The target was galactose-6-phosphate isomerase subunit LacA from Streptococcus agalactiae serotype Ia.

Target sequence: MTIIIGADAHGVELKEVIRQHLTSLGKEIIDLTDTSKDFVDNTLAIVAKVNQKEDNLGIMVDAYGVGPFMVATKVKGMIAAEVSDERSAYMTRAHNNARMITLGSEIVGPGVAKHIVEGFVDGTYDAGRHQIRVDMLNKMC

Starting nanobody, numbered sequentially along the chain: EVQLVESGGGLVQPGGSLRLSCAASGFAVRLAFMAWYRQAPGKGRELVAGIGRKGGIIYADSVKGRFTISRDNAKNTLYLQMNSLRPEDTAVYYCAAFVLDLSEGDQIRLYWGQGTLVTVSS

Folding the sequences together gives this model.
Amino acid sequence: MTIIIGADAHGVELKEVIRQHLTSLGKEIIDLTDTSKDFVDNTLAIVAKVNQKEDNLGIMVDAYGVGPFMVATKVKGMIAAEVSDERSAYMTRAHNNARMITLGSEIVGPGVAKHIVEGFVDGTYDAGRHQIRVDMLNKMC
Amino acid sequence: EVQLVESGGGLVQPGGSLRLSCAASGFAVRLAFMAWYRQAPGKGRELVAGIGRKGGIIYADSVKGRFTISRDNAKNTLYLQMNSLRPEDTAVYYCAAFVLDLSEGDQIRLYWGQGTLVTVSS
């Protein structure tokens, strides 16, 4: 499993906290941060790398997390969530098969962000009864 | 209809060069995030290079400095210039595009070409 991360100029500092934390937990990280790209291209770059391997996960950080979330959810087959707490991050991974989360540096602090990303990357998709909901999401835009 | 047609694959010696082309139809390449993926026999696919709508470029670490992604908006074609080829670059190379599909509720769909084989062998 490789974790693909990225940020815009507003999210770079929080992204570094996340990168260092996940590295300290022994996770393999690919950082695609390029503050010269707009949020659409930044998000699609992460999605492209996540699509390289079935167990890859994506994390995007900007000011509020909303723009990257909207872009990621428009990609057919990509389930993404904008999250601001560790429980939502875990549950969307475990029950919705989310492969990408977005965070806002204006919304969450460094301590909460560490818990969020741990909940996300430590989650395992629990198929079975959730698969019907995931199939419905994959048929939507 | 969106179509992607790759060409330019072949047999080449180590250290050689190839240029792959991907002719696109049904959308403008300048409006899409475009990418090259490759898949070696018995392995999963790998993102090789990507180019964004505004020209931002990413490369896999294994190809940095040797491969160059580019596009010609007038010809509606994506390119991959592959230099200093190695046996481990042997794979089927796929063109891919993230395309805004207005007829399907404005979703972004990932389209694939059929692939072109690159073999690097002495």
């Amino acid at each position: 499993m490789t974790i693909i991360i990225g940020a815009d100029a507003h999210g770079v500092e929080l992204k570094e906290v996340i990168r260092q934390h996940l590295t300290s937990l022994g996770k393999e990280i690919i950082d695609l941060t390029d503050t010269s790209k707009d949020f659409v291209d930044n998000t699609l770059a992460i999605v492209a790398k996540v699509n390289q391997k079935e167990d890859n996960l994506g994390i995007m950080v900007d000011a509020y997390g909303v723009g990257p979330f909207m872009v990621a959810t428009k990609v057919k087959g990509m389930i993404a969530a904008e999250v601001s707490d560790e429980r939502s991050a875990y549950m969307t991974r475990a029950h919705n098969n989310a492969r990408m989360i977005t965070l806002g540096s204006e919304i969450v602090g460094p301590g909460v962000a560490k818990h969020i990303v741990e909940g996300f990357v430590d989650g395992t998709y629990d198929a079975g009864r959730h698969q019907i909901r995931v199939d419905m999401l994959n048929k939507m835009c | 209809e969106v179509q992607l047609v790759e060409s330019g694959g072949g047999l080449v010696q180590p250290g050689g060069s190839l240029r792959l082309s991907c002719a696109a139809s049904g959308f403008a390449v300048r409006l899409a995030f475009m990418a090259w993926y490759r898949q070696a026999p018995g392995k999963g696919r790998e993102l090789v290079a990507g180019i964004g709508r505004k020209g931002g470029i990413i490369y896999a670490d294994s190809v940095k400095g040797r491969f160059t992604i580019s596009r010609d908006n007038a010809k509606n074609t994506l390119y991959l210039q592959m230099n200093s080829l190695r046996p481990e670059d042997t794979a089927v190379y796929y063109c891919a595009a993230f395309v805004l599909d207005l007829s399907e509720g404005d979703q972004i769909r990932l389209y694939w070409g059929q692939g072109t084989l690159v073999t690097v062998s002495s």

Every structure and binding effect described here was predicted by computation, not measured.

## Candidate 1: Lys54Ser and Phe98Tyr

The binder's Lys54, in CDR2, formed a salt bridge with target Asp38, while Phe98, in CDR3, lay against target Val47, Ala48 and Val75. Swapping in Lys54Ser and Phe98Tyr gave a slightly stronger predicted binder, which became the parent for further edits.

Ser54 traded the salt bridge for an extra hydrogen bond to target Asp41. Tyr98 kept most of the ring's packing and hydrogen-bonded to target Asn51. Either new bond could have helped.

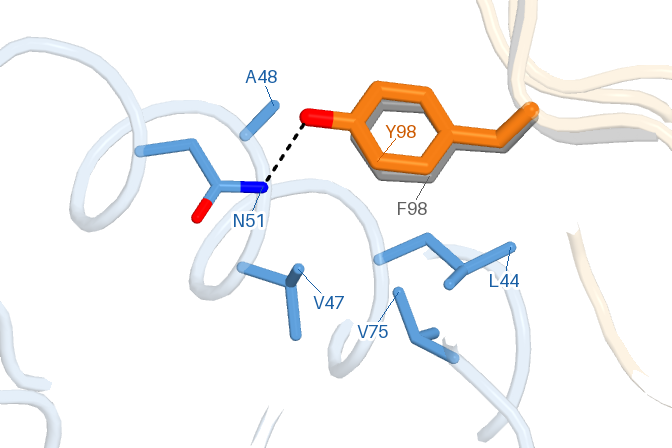
Phe98Tyr beside target Ala48, Asn51 and Val75, with the old side chain gray, the new one orange and target residues blue. Here and below, any dashes link polar atoms that lie close in one sampled model; the description keeps to bonds found in a majority of the models.

## Candidate 2: Arg53Pro

In CDR2, Arg53 formed salt bridges with target Asp38 and Asp41 and touched Val40. With Arg53Pro, the binder was predicted to hold the target slightly more firmly, and the edit was kept.

Proline only grazed the target, but the binder's Gly55 and Gly56 gained backbone hydrogen bonds to target Asp41. Proline restricts the backbone and may have favored a loop shape worth more than the salt bridges.

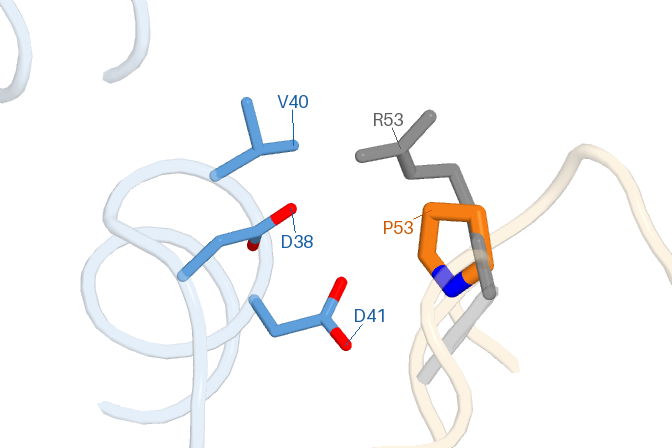
Arg53Pro with target Asp38, Val40 and Asp41.

## Candidate 3: Pro53Arg and Gln107Arg

The parent's Pro53 brushed target Val40 and Asp41, and Gln107, in CDR3, brushed target Lys74, Lys76, Met140 and Cys141. Under Pro53Arg and Gln107Arg, predicted affinity fell, so the parent stayed.

Arg107 reached target Met140 and Cys141 but brought positive charge near Lys76. The binder's Gly55 and Gly56 lost their bonds to target Asp41, and Arg53 regained no salt bridge. Both edits may have hurt.

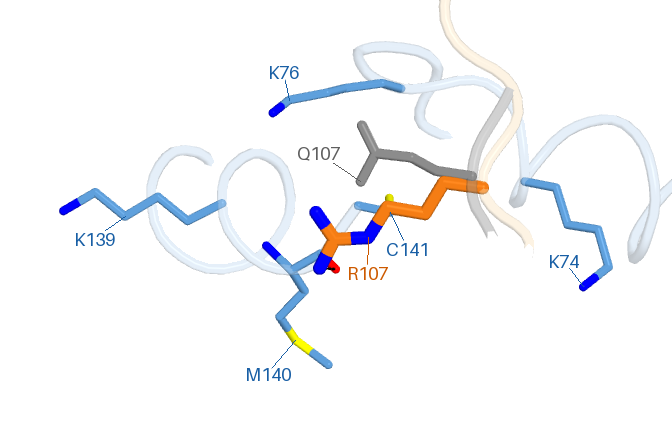
Gln107Arg with target Lys76, Met140 and Cys141.

## Candidate 4: Gln107Thr

The same loosely engaged Gln107 was now edited alone. Following Gln107Thr, the nanobody was expected to bind about as tightly as the parent, which was retained.

Threonine settled against target Cys141, apparently an even exchange for glutamine's glancing contacts.

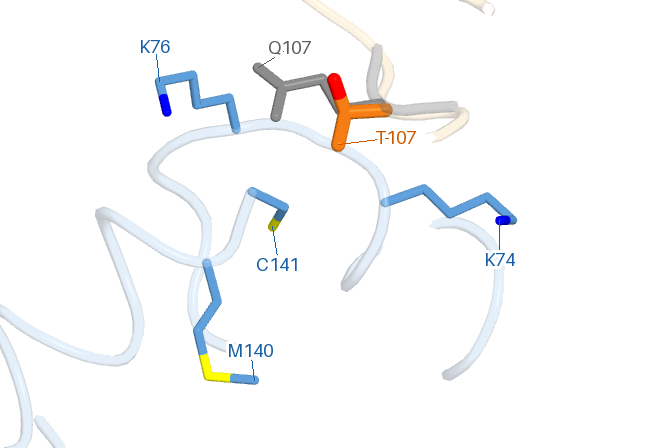
Gln107Thr with target Lys74, Lys76, Met140 and Cys141.

## Candidate 5: Tyr98Val and Gln107Trp

The binder's Tyr98 contacted target Ala48, Asn51 and Val75, while Gln107 skimmed the target's C-terminus. Swapping in Tyr98Val and Gln107Trp left a far weaker predicted binder, and neither edit was kept.

The complex could not be modelled reliably. Valine may have been too short to replace the ring, or tryptophan too bulky for its site.

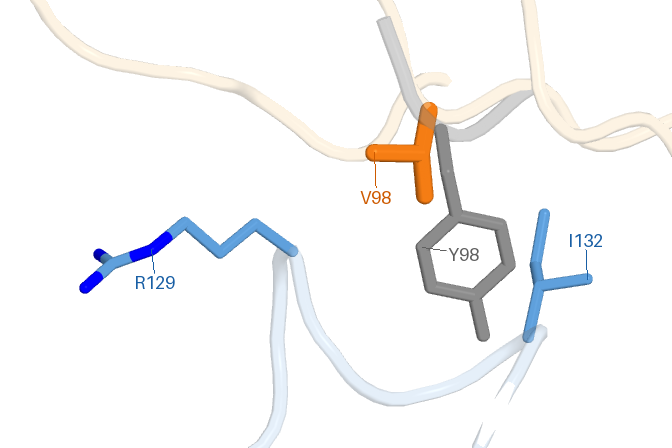
Tyr98Val with target Arg129 and Ile132, the old binder laid onto the new pose.

## Candidate 6: Gly56Lys and Arg109Asp

The backbone of binder Gly56 bonded to target Asp41, and Arg109, in CDR3, sat near the like charge of target Lys76. With Gly56Lys and Arg109Asp, the modelled binder held the target less firmly and was dropped.

Lys56 added hydrogen bonds to target Leu32 and Asn42, while Asp109 hardly reached target Lys76. Binder Tyr37 lost its packing against target Ala48, and binder Ser54 switched partners. These mixed changes did not clearly explain the decline.

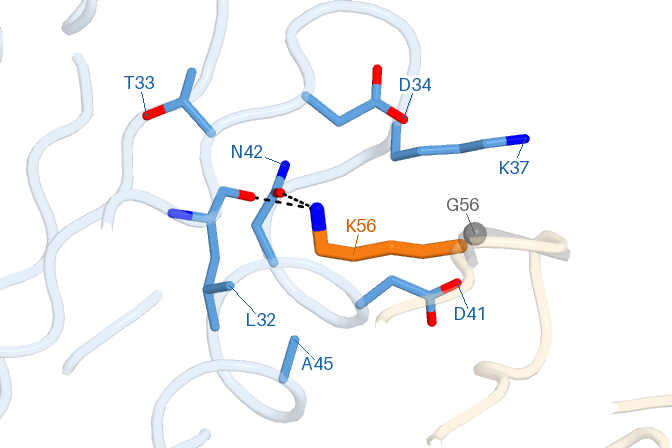
Gly56Lys with target Leu32, Lys37, Asp41 and Asn42.

## Candidate 7: Ser54Lys and Gln107Thr

The parent's Ser54 hydrogen-bonded to target Asp38 and Asp41, and Gln107 still made only light contacts. Under Ser54Lys and Gln107Thr, computed affinity rose, making this the new parent.

The restored Lys54 lay against both aspartates, and Thr107 against target Cys141. Since Gln107Thr alone had changed little, lysine probably supplied the gain, its long, positive side chain suiting this acidic patch. By inference, Phe98Tyr had been the useful edit in candidate 1.

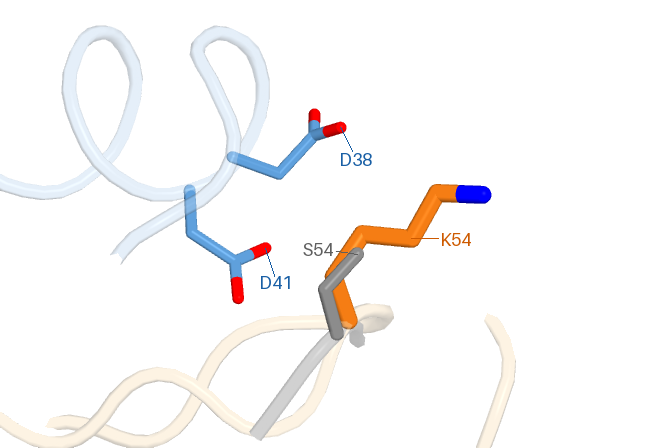
Ser54Lys with target Asp38 and Asp41.

## Candidate 8: Phe33Ile and Gly56Asn

Phe33, in CDR1, covered Leu44, Ala45 and Ala48 on a target helix, while binder Gly56 bonded to target Asp41. Following Phe33Ile and Gly56Asn, the nanobody was predicted to bind far less tightly, and the parent stood.

No dependable pose emerged. Isoleucine may have covered the helix poorly, or asparagine may have disturbed CDR2.

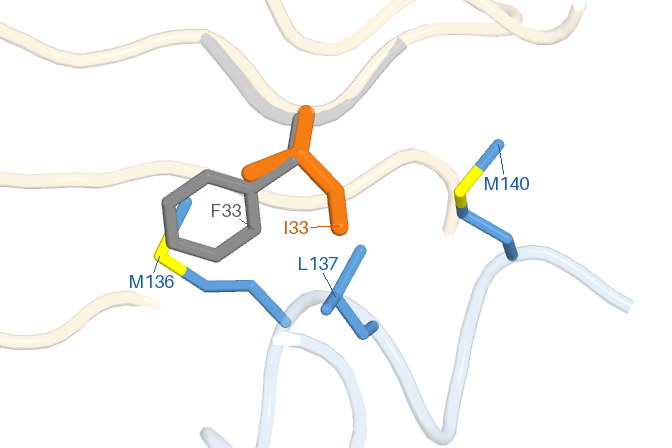
Phe33Ile with target Met136, Leu137 and Met140, the old binder superimposed on the new pose.

## Candidate 9: Lys54His and Gly56Gln

The binder's Lys54 and Gly56 both made backbone bonds to target Asp41, and the lysine also touched Asp38. Swapping in Lys54His and Gly56Gln produced a much weaker binder in the prediction, so both were discarded.

Its placement on the target was uncertain. Mostly uncharged histidine may have suited the aspartates less, and glutamine may have crowded the loop.

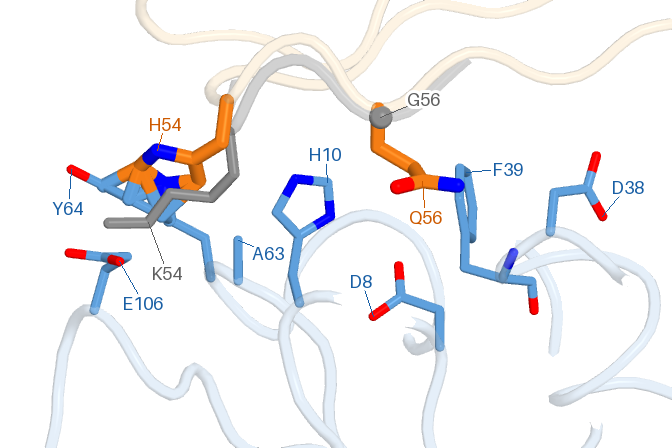
Lys54His and Gly56Gln with target His10, Asp38, Phe39 and Tyr64, the old binder laid onto the new pose.

## Candidate 10: Ile57Trp and Asp106Tyr

Ile57, in CDR2, and Asp106, in CDR3, made backbone hydrogen bonds to target Lys37 and Lys74, respectively. With Ile57Trp and Asp106Tyr, the predicted hold was far looser, and the parent remained.

No new contacts could be trusted. Backbone bonds depend on loop shape, which either large ring might have altered.

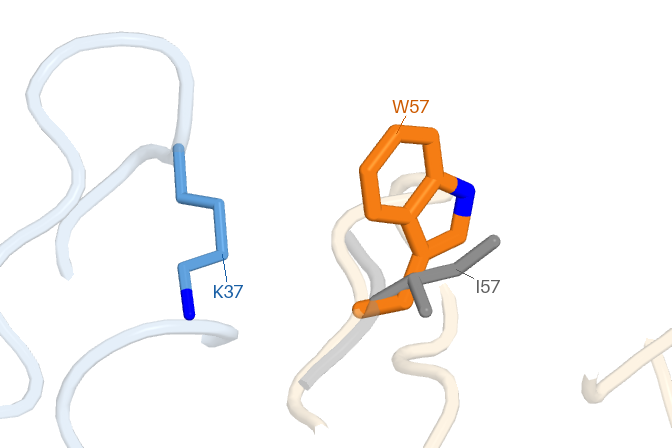
Ile57Trp with target Lys37.

## Candidate 11: Lys54Ser and Gly56Leu

The parent's Lys54 rested against target Asp38 and Asp41, with Gly56 bonding to the latter. Under Lys54Ser and Gly56Leu, predicted affinity declined, and the pair was set aside.

Leu56 touched target Asp34, Lys37, Asp41 and Asn42, but binder Arg45 and Ile57 lost hydrogen bonds to the target. Although Ser54 bonded to target Asp41, giving up lysine probably hurt, leaving leucine's share unclear.

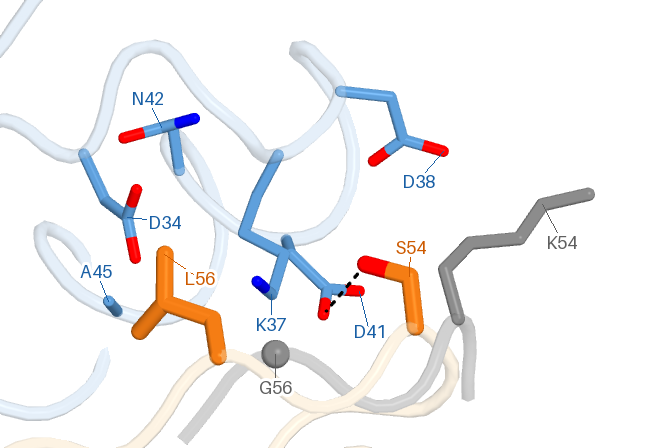
Gly56Leu and Lys54Ser with target Asp34, Lys37, Asp38, Asp41 and Asn42.

## Candidate 12: Gly52Asn and Ile57Thr

In CDR2, Gly52 just reached target Asp41, and the Ile57 backbone bonded to target Lys37. Following Gly52Asn and Ile57Thr, binding was expected to be much weaker, so the parent was unchanged.

The model gave no reliable arrangement. Position 52 may have lacked room for a side chain, though threonine could also have been responsible.

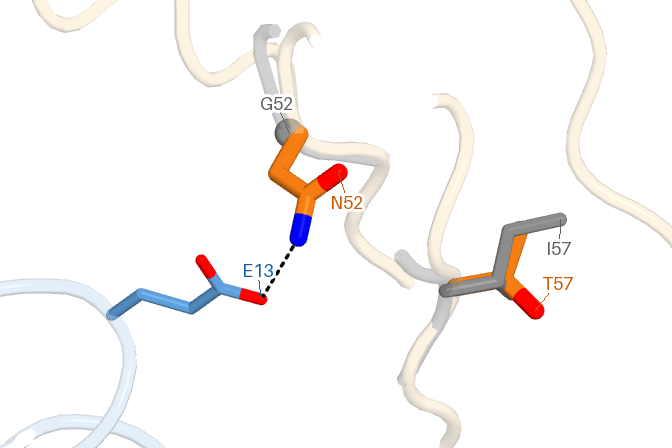
Gly52Asn and Ile57Thr with target Glu13, the old binder overlaid on the new pose.

## Candidate 13: Phe33Val and Ile58Glu

The binder's Phe33 covered target Leu44, Ala45 and Ala48, while Ile58, in CDR2, met target Leu32 and Ala45. Swapping in Phe33Val and Ile58Glu gave a far weaker predicted binder that went no further.

Its pose was unresolved. Shrinking one hydrophobic side chain and charging the other plausibly spoiled the fit to this nonpolar surface.

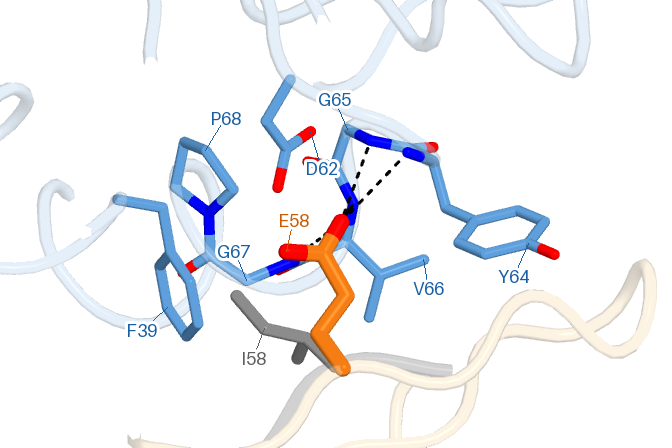
Ile58Glu with target Phe39, Asp62 and Tyr64, the old binder laid onto the new pose.

## Candidate 14: Glu104Asp and Arg109Tyr

In CDR3, Glu104 had no consistent target contact, and Arg109 pressed against the similarly charged target Lys76. With Glu104Asp and Arg109Tyr, the binder was predicted to hold the target more firmly and became the parent.

Asp104 likewise found no steady partner. Tyr109 kept the packing against target Lys76 without the charge repulsion, the likelier source of the gain, although the edits were never separated.

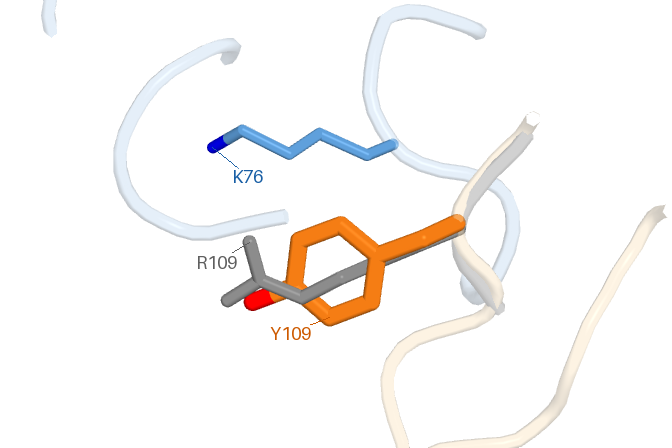
Arg109Tyr with target Lys76.

## Candidate 15: Thr107Met and Ile108Phe

In CDR3, Thr107 touched target Lys76 and Cys141. Its neighbor Ile108 rested on target Lys74 and Val75 and paired its backbone with those of Lys74 and Lys76. Under Thr107Met and Ile108Phe, computed affinity fell sharply, and both edits were rejected.

Phe108 kept the backbone bonds and also reached target Leu44, while Met107 touched target Lys74 and Cys141. The contacts did not explain so large a loss, though added bulk may have strained the fit.

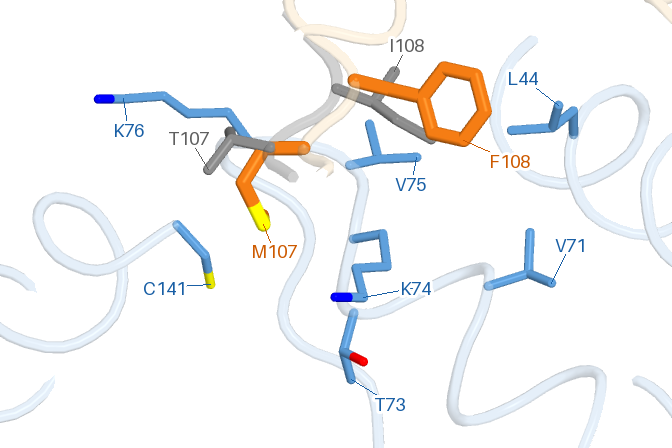
Ile108Phe and Thr107Met with target Leu44, Lys74, Val75, Lys76 and Cys141.

## What the predictions favored

Candidate 14 was best overall, with far better predicted binding than the start. It carried Arg53Pro, Phe98Tyr, Glu104Asp, Gln107Thr and Arg109Tyr.

Final sequence: EVQLVESGGGLVQPGGSLRLSCAASGFAVRLAFMAWYRQAPGKGRELVAGIGPKGGIIYADSVKGRFTISRDNAKNTLYLQMNSLRPEDTAVYYCAAYVLDLSDGDTIYLYWGQGTLVTVSS

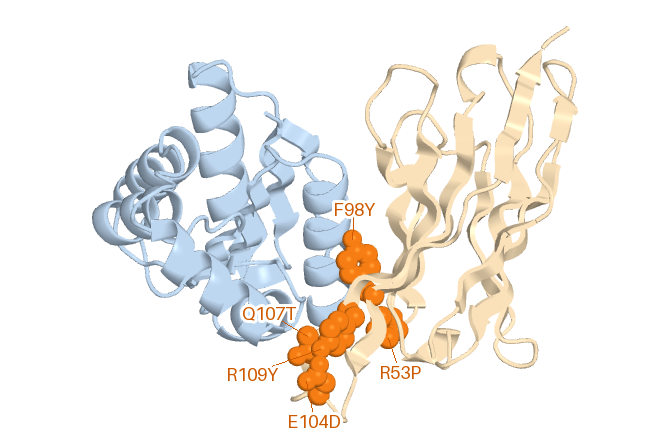
The final complex, with the target pale blue, the binder pale orange and side chains differing from the start as orange spheres.

Against the target helix spanning Leu44 to Gln52, the predictions favored aromatic and hydrophobic binder residues: Phe33, Ile58 and Tyr98, supported by framework Tyr37 and Leu47. At target Asp38 and Asp41, they favored a CDR2 with rigid Pro53, positive Lys54, and Gly55 and Gly56 offering backbone hydrogen bonds. Along target Lys74 to Lys76, they favored backbone pairing through binder Ile108, flanked by compact Thr107 and uncharged, aromatic Tyr109.

The predictions disfavored candidates that lost the binder's rings at 33 or 98, replaced Gly52 or Gly56, altered Ile57, charged position 58, or added bulk at 106 to 108. All of those edits came in pairs, so their individual costs remained uncertain.